The starting design is a 120-residue nanobody that sits against a helical surface of its target, a Mor transcription activator family protein from Sphingobacteriaceae.

Target sequence: MPVSKIKSNIEIINELKSTGALKSLVQCGLFPAKVVYHREIYFYVDAKVEAGEKKSHAVREAAIQFNIDERNIYRILKSFSSKFLYIYE

Starting design: QVQLQESGGGLVQAGGSLRLSCAASGSISSIIYMGWYRQAPGKQRELVAHSTNFGPPNYADSVKGRFTISRDNAKNTVYLQMNSLKPEDTAVYYCNAIVINSGNTARNYWGQGTQVTVSS

Structure prediction before any mutation:
């Protein structure tokens, strides 16, 4: 019986991390190593916004902390927040 | 729920050393950021040192070369080794962490603070 669920990319990445599959996929070359790094940037900004900080301010702080420009951070946030139907067979 | 517990503060003579510890406990999947801030009386809280899981740690200019941040991920603990202490290092030191809990939600946490007093 097929199992389906709407999931964001961050939810998918978190599942791979929790099973150890994310590490394996990076080590074997199927995933770029930066996915692990970008996941932490996503959560850094998310936690600051959840604590009441303006998103633009949290992004500027993340740019300093992670030494990455703000435009790339916004792209990471958008990519990881995207949702799609995820179907298991 | 996540809790941060600082320890290791106290009174020390100028030129001395202290090691602060901050242990995170509770519903923790991973810790993606840990850092130390300090606040002297009548002043704003300021960054001292912080660490992510990637890249080198970042330090305030006033403590570079004297303070070292390190982590023990098995114990969910961050340390601040403070050497060559000066009276101007006197402050309440606060642990800060961003923690992903077992429900995959990231939250920002602060400890209660530990007093460091450096006498001349």
């Amino acid at each position: 019986m097929p199992v389906s669920k709407i999931k964001s990319n961050i939810e998918i990445i978190n599942e791979l991390k929790s099973t150890g599959a994310l590490k394996s996929l990076v080590q074997c070359g199927l995933f770029p190593a930066k996915v692990v790094y970008h996941r932490e940037i996503y959560f850094y900004v998310d936690a600051k916004v959840e604590a009441g900080e303006k998103k633009s301010h949290a992004v500027r702080e993340a740019a300093i902390q992670f030494n990455i420009d703000e435009r790339n951070i916004y792209r990471i946030l958008k990519s990881f927040s995207s949702k799609f139907l995820y179907i298991y067979e | 729920q996540v809790q941060l517990q600082e320890s290791g503060g106290g009174l020390v003579q100028a030129g001395g050393s202290l090691r602060l510890s901050c242990a995170a406990s509770g519903s923790i999947s991973s810790i993606i950021y840990m850092g130390w801030y300090r606040q002297a009386p009548g002043k704003q809280r300021e960054l001292v040192a912080h660490s992510t899981n990637f890249g080198p740690p970042n330090y305030a200019d006033s403590v570079k070369g004297r303070f070292t941040i390190s982590r023990d991920n098995a114990k969910n603990t961050v340390y601040l080794q403070m050497n060559s202490l000066k009276p101007e290092d006197t402050a309440v030191y606060y642990c800060n962490a961003i923690v992903i809990n077992s429900g995959n939600t990231a939250r920002n946490y602060w400890g209660q603070g530990t007093q460091v007093t450096v006498s001349s």

All structures and effects on binding described here are computed predictions, not laboratory measurements.

Binder I32 and Y33 in CDR1, with I98, I100 and A106 in CDR3, cover a central patch around target F43, Y44 and A47. In CDR2, H50 hydrogen-bonds to target Q65 and N53 to target E40, while F54 rests on target V36, Y37 and E40. Residues not marked as the target's belong to the binder.

Trial 1 makes the changes I32->V/H50->Y. I32 lies against target E40 and F43, and H50 bonds to target Q65. The resulting complex is likely looser than the starting one. The variant cannot be placed with confidence, so contacts do not explain the loss.

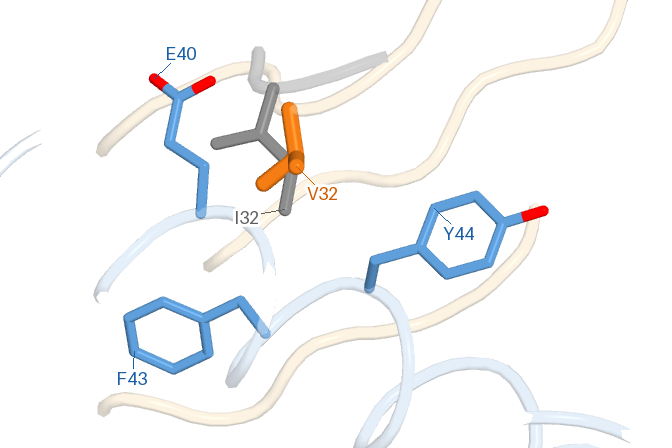
I32->V overlaid on the earlier pose near target E40, F43 and Y44, with the old side chain gray, the new one orange and target residues blue. Only one of the repeated predictions is pictured each time, with dashes for its possible hydrogen bonds; the text follows the consensus of the predictions, so the two can differ.

Trial 2 tests T52->V/R107->K. T52 in CDR2 touches target F66, and R107 in CDR3 grazes target A47 and E50. The pair appears to leave predicted binding about the same and is not kept. Valine still meets target F66 and lysine still brushes target A47, plausibly because one preserves shape and the other charge.

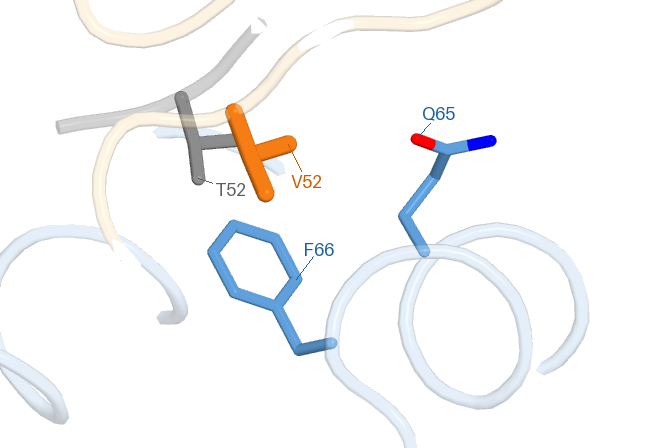
T52->V beside target Q65 and F66.

Trial 3, I32->F/Y33->M, replaces neighbors that together cover target E40, F43, Y44 and Q65. The prediction is a step back from the starting design. No reliable pose emerges, though a bulky ring may crowd position 32, and methionine lacks tyrosine's flat face.

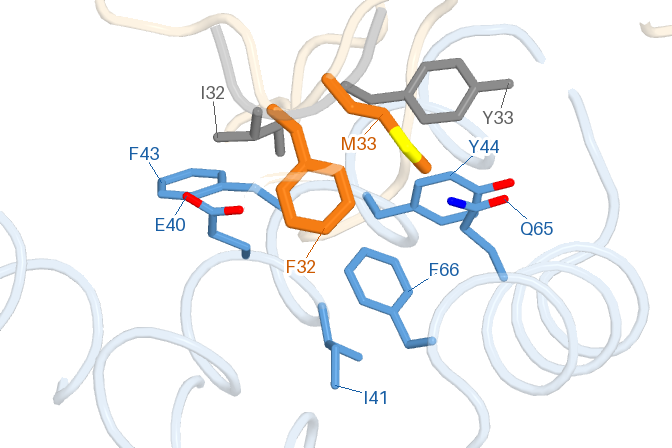
I32->F/Y33->M overlaid on the earlier pose near target E40, F43, Y44 and Q65.

Trial 4 introduces I98->M/R107->N. I98 sits on target Y44 and A47, while R107 skims target A47 and E50. With these changes, the binder is expected to bind less tightly. Its placement is uncertain, and losing either the branched shape or the positive charge could be responsible.

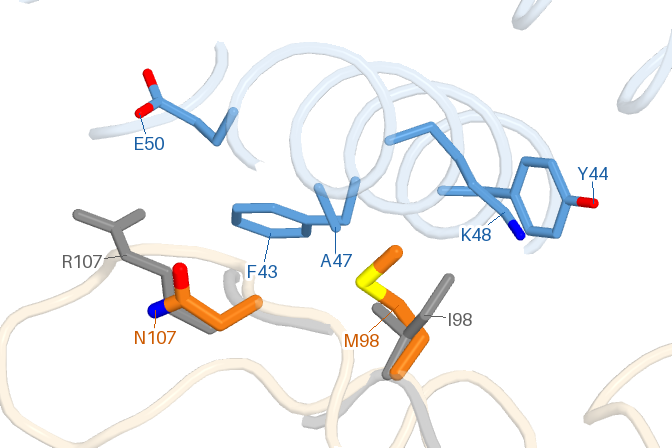
I98->M/R107->N overlaid on the earlier pose near target Y44, A47, K48 and E50.

Trial 5 tries G55->P/N108->V. G55 in CDR2 has no stable contact, and N108 in CDR3 only just reaches target A47, K48 and A51. This complex is likely tighter, and the variant becomes the working design, the base for further changes. V108 now nestles against those same residues, whose methyl and methylene groups should suit a nonpolar partner. P55 makes no lasting contact but may stiffen its loop, so either change could contribute.

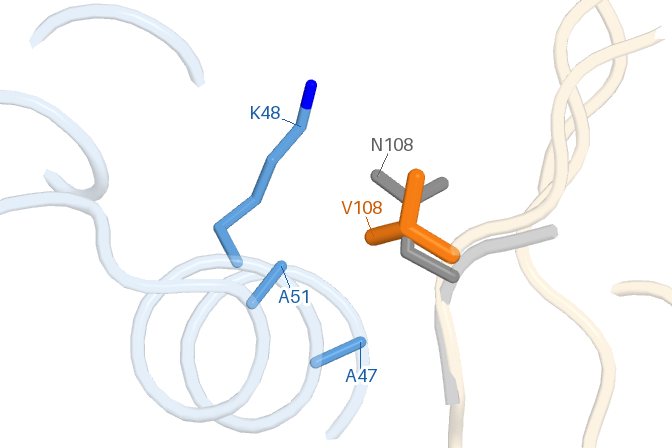
N108->V beside target A47, K48 and A51.

Trial 6 makes N58->F/I98->T. N58 in CDR2 grazes target I64, and I98 now lies on target Y44, A47 and K48. The changes appear to impair predicted binding severely. There is no dependable pose to inspect, but a smaller, polar threonine may cover the central patch poorly.

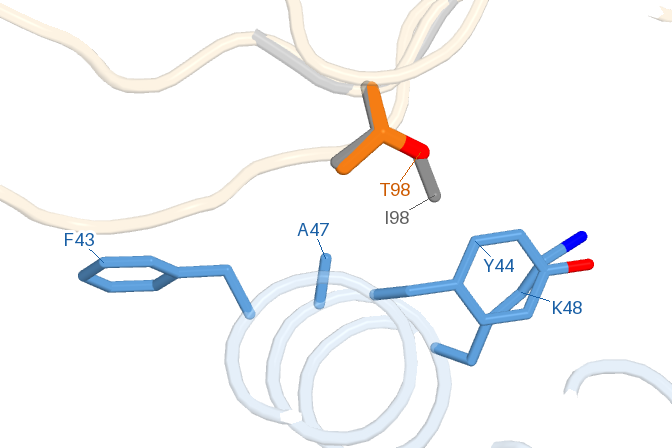
I98->T overlaid on the earlier pose near target F43, Y44, A47 and K48.

Trial 7 tests F54->M/V108->F. F54 covers target V36, Y37 and E40, and V108 covers target A47, K48 and A51. The computed result is a large regression from the working design. The pose is unresolved, leaving the lost ring at 54 and the added bulk at 108 as possible causes.

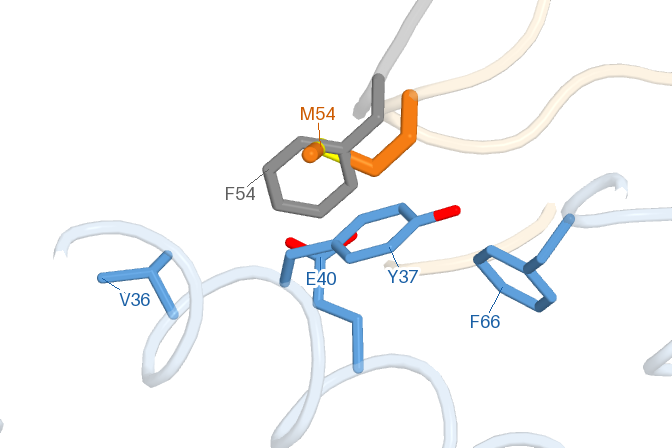
F54->M beside target V36, Y37, E40 and F66.

Trial 8 introduces I32->L/Y33->F. I32 touches target E40, F43 and Y44, and Y33 touches target Y44 and Q65. The binder is expected to hold far less tightly. It finds no convincing pose, although the changes merely move a branch and remove a hydroxyl, suggesting that this part of CDR1 has exacting requirements.

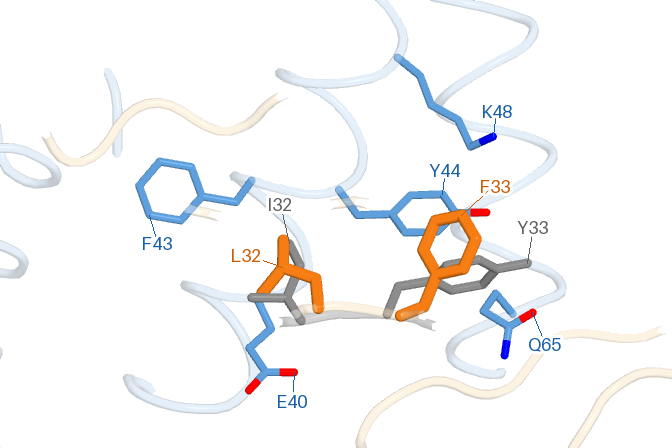
I32->L/Y33->F beside target E40, F43, Y44, K48 and Q65.

Trial 9 tries N104->S/V108->L in CDR3. N104 leans on target N14, and V108 on target A47, K48 and A51. The complex is likely about as tight as before, so the working design stays. S104 makes a backbone hydrogen bond with target N14, while L108 retains only target A51. Elsewhere, I32 loses target Y44 and Y33 loses target Q65. The new bond may offset the reduced packing.

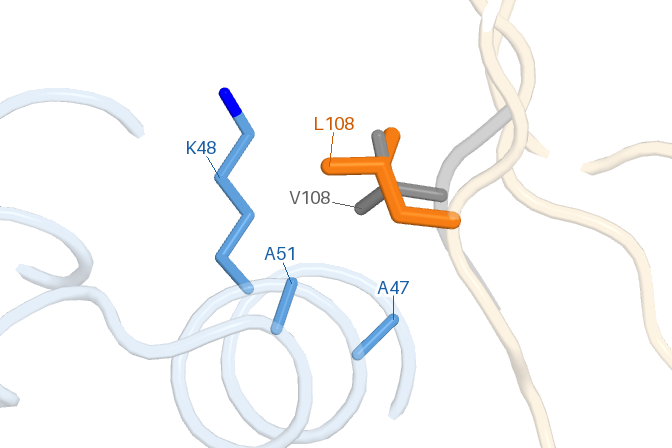
V108->L beside target A47, K48 and A51.

Trial 10, T52->Y/N104->F, replaces residues touching target F66 and N14, respectively. The pair appears to improve predicted binding and is carried forward. Y52 spans target Y44, Q65 and F66 and hydrogen-bonds to that glutamine, while F104 reaches target N14 and S18. Nearby, P55 meets target F66, and N58 bonds to target Q65 as Y33 and H50 release it. The rings probably cover surface that the shorter side chains cannot reach, though their contributions are not separable.

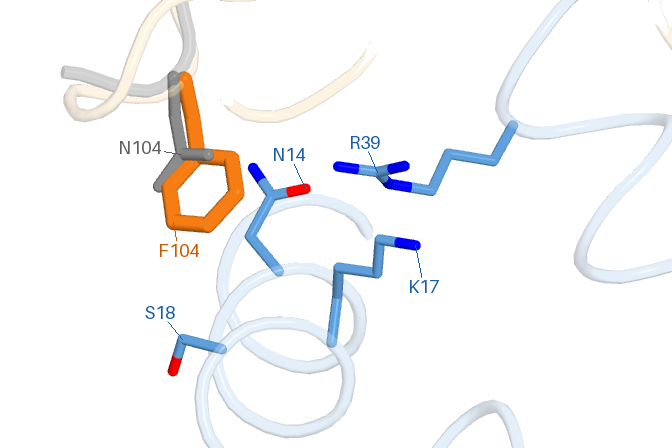
N104->F beside target N14, K17, S18 and R39.

Trial 11 makes I32->V/V108->F. In the working design, I32 rests on target F43 and Y44, and V108 on target A47 and A51. The prediction is a large setback. No trustworthy pose is available, but valine may underfill one site while phenylalanine overfills the other.

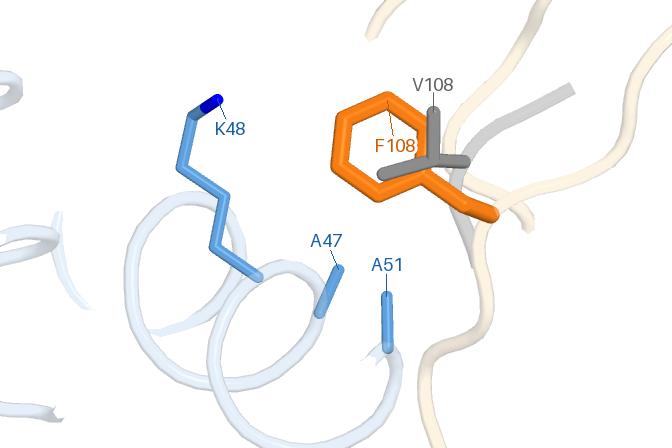
V108->F beside target A47, K48 and A51.

Trial 12 tests I32->V/V108->D, starting from those same contacts. Much weaker binding is expected. V32 keeps target Y44 but loses target F43. D108 forms a salt bridge with target K48, which also gains a hydrogen bond from Y33, while R107 loses a salt bridge to target E50. The new polar contacts apparently cannot repay the lost bridge and nonpolar packing.

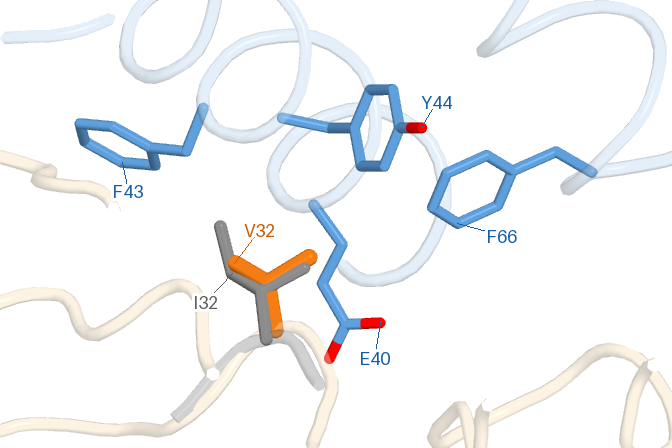
I32->V beside target E40, F43, Y44 and F66.

Trial 13 introduces F104->L/V108->L. F104 lies on target N14 and S18, and V108 on target A47 and A51. The complex is likely far looser. The leucines keep only target N14 and A51, and I32 slips off target Y44. Since L108 is tolerated in trial 9, the lost ring may matter more, although the backgrounds differ.

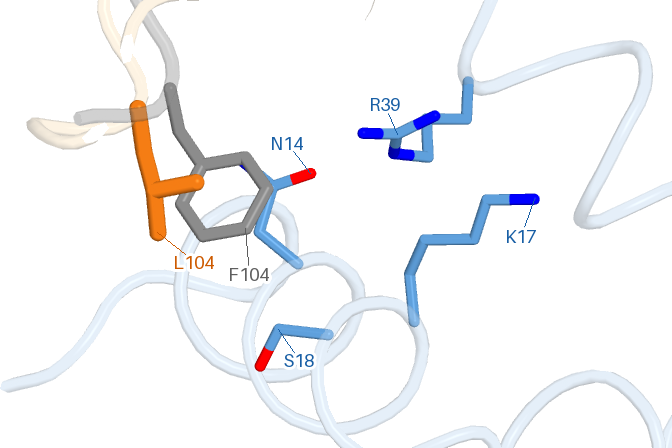
F104->L beside target N14, K17, S18 and R39.

Trial 14 tries P55->G/N58->Y. P55 now touches target Q65 and F66, and N58 hydrogen-bonds to target Q65. The changes appear to weaken predicted binding. Neither new residue holds a contact, though H50 regains its bond to target Q65. Glycine may loosen the loop, and tyrosine may be too large to replace asparagine's bond.

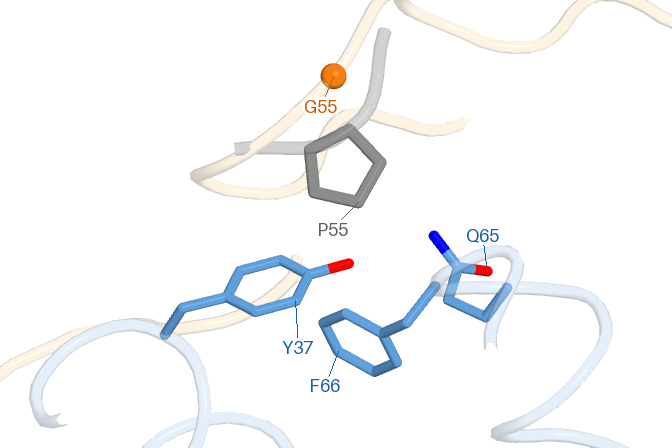
P55->G beside target Y37, Q65 and F66.

Trial 15 makes S29->D/I100->V. S29 in CDR1 has no persistent contact, and I100 sits on target F43. The computed result is an improvement, and both changes join the working design. D29 forms salt bridges with target K17 and R39, and also packs against the lysine and makes a backbone hydrogen bond with it. V100 still touches target F43. Charge pairing is a plausible reason, but neither change is tested alone.

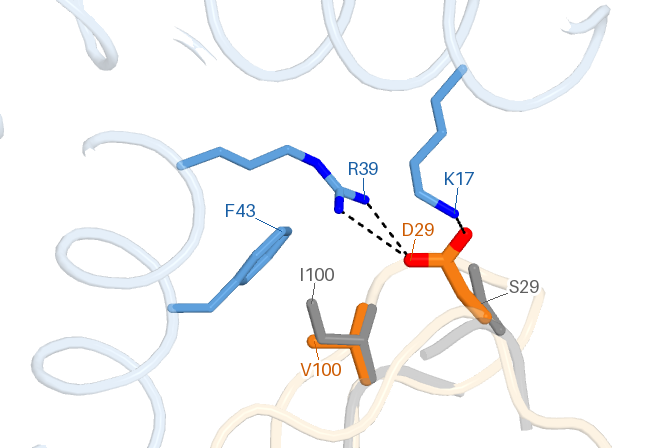
S29->D/I100->V beside target K17, R39 and F43.

Trial 16 tests Y52->T/V108->D. Y52 spans target Y44, Q65 and F66, and V108 meets target A47 and A51. The binder is expected to bind much less tightly. T52 no longer reaches target Y44, and D108 again trades packing for a salt bridge with target K48. D29 loses its packing and backbone bond with target K17, and P55 leaves target F66. New contacts from Y33 to target Q65 and from F54 to target F66 seem insufficient to compensate.

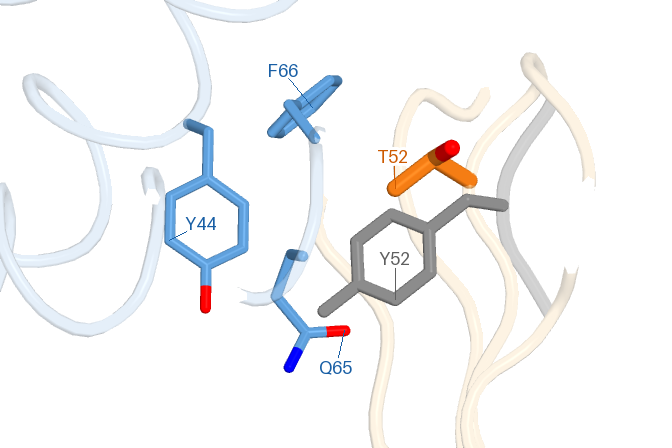
Y52->T beside target Y44, Q65 and F66.

The best design is that of trial 15, which carries S29->D/T52->Y/G55->P/I100->V/N104->F/N108->V. It is predicted to bind far better than the start, with a confidently modelled interface.

Final design: QVQLQESGGGLVQAGGSLRLSCAASGSIDSIIYMGWYRQAPGKQRELVAHSYNFPPPNYADSVKGRFTISRDNAKNTVYLQMNSLKPEDTAVYYCNAIVVNSGFTARVYWGQGTQVTVSS

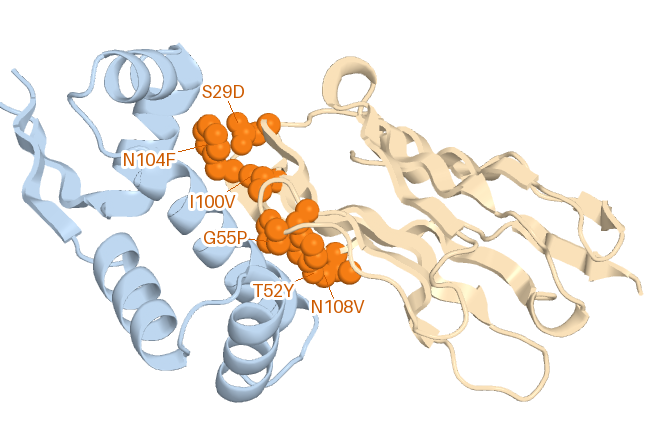
The whole final complex, with the target pale blue, the binder pale orange and side chains that differ from the start as orange spheres.

Against this target, the predictions favor a nonpolar center of branched side chains: I32, I98 and V100 over target F43, Y44 and A47, and a compact V108 against target A47 and A51. Around it they favor aromatic rings, with Y52 across target Y44, Q65 and F66, F54 on target V36 and Y37, and F104 on target N14 and S18, together with proline at 55. Polar partners complete the interface: D29 pairs with target K17 and R39, N53 with target E40, and R107 with target E50.

Because the changes come in pairs, warnings about single positions remain inferences. Still, every variant that alters I32, Y33 or I98 is predicted to bind worse, as is every one that removes a ring at 52, 54 or 104. The predictions also disfavor phenylalanine or aspartate at 108, where gaining a salt bridge does not appear to be worth giving up close nonpolar packing.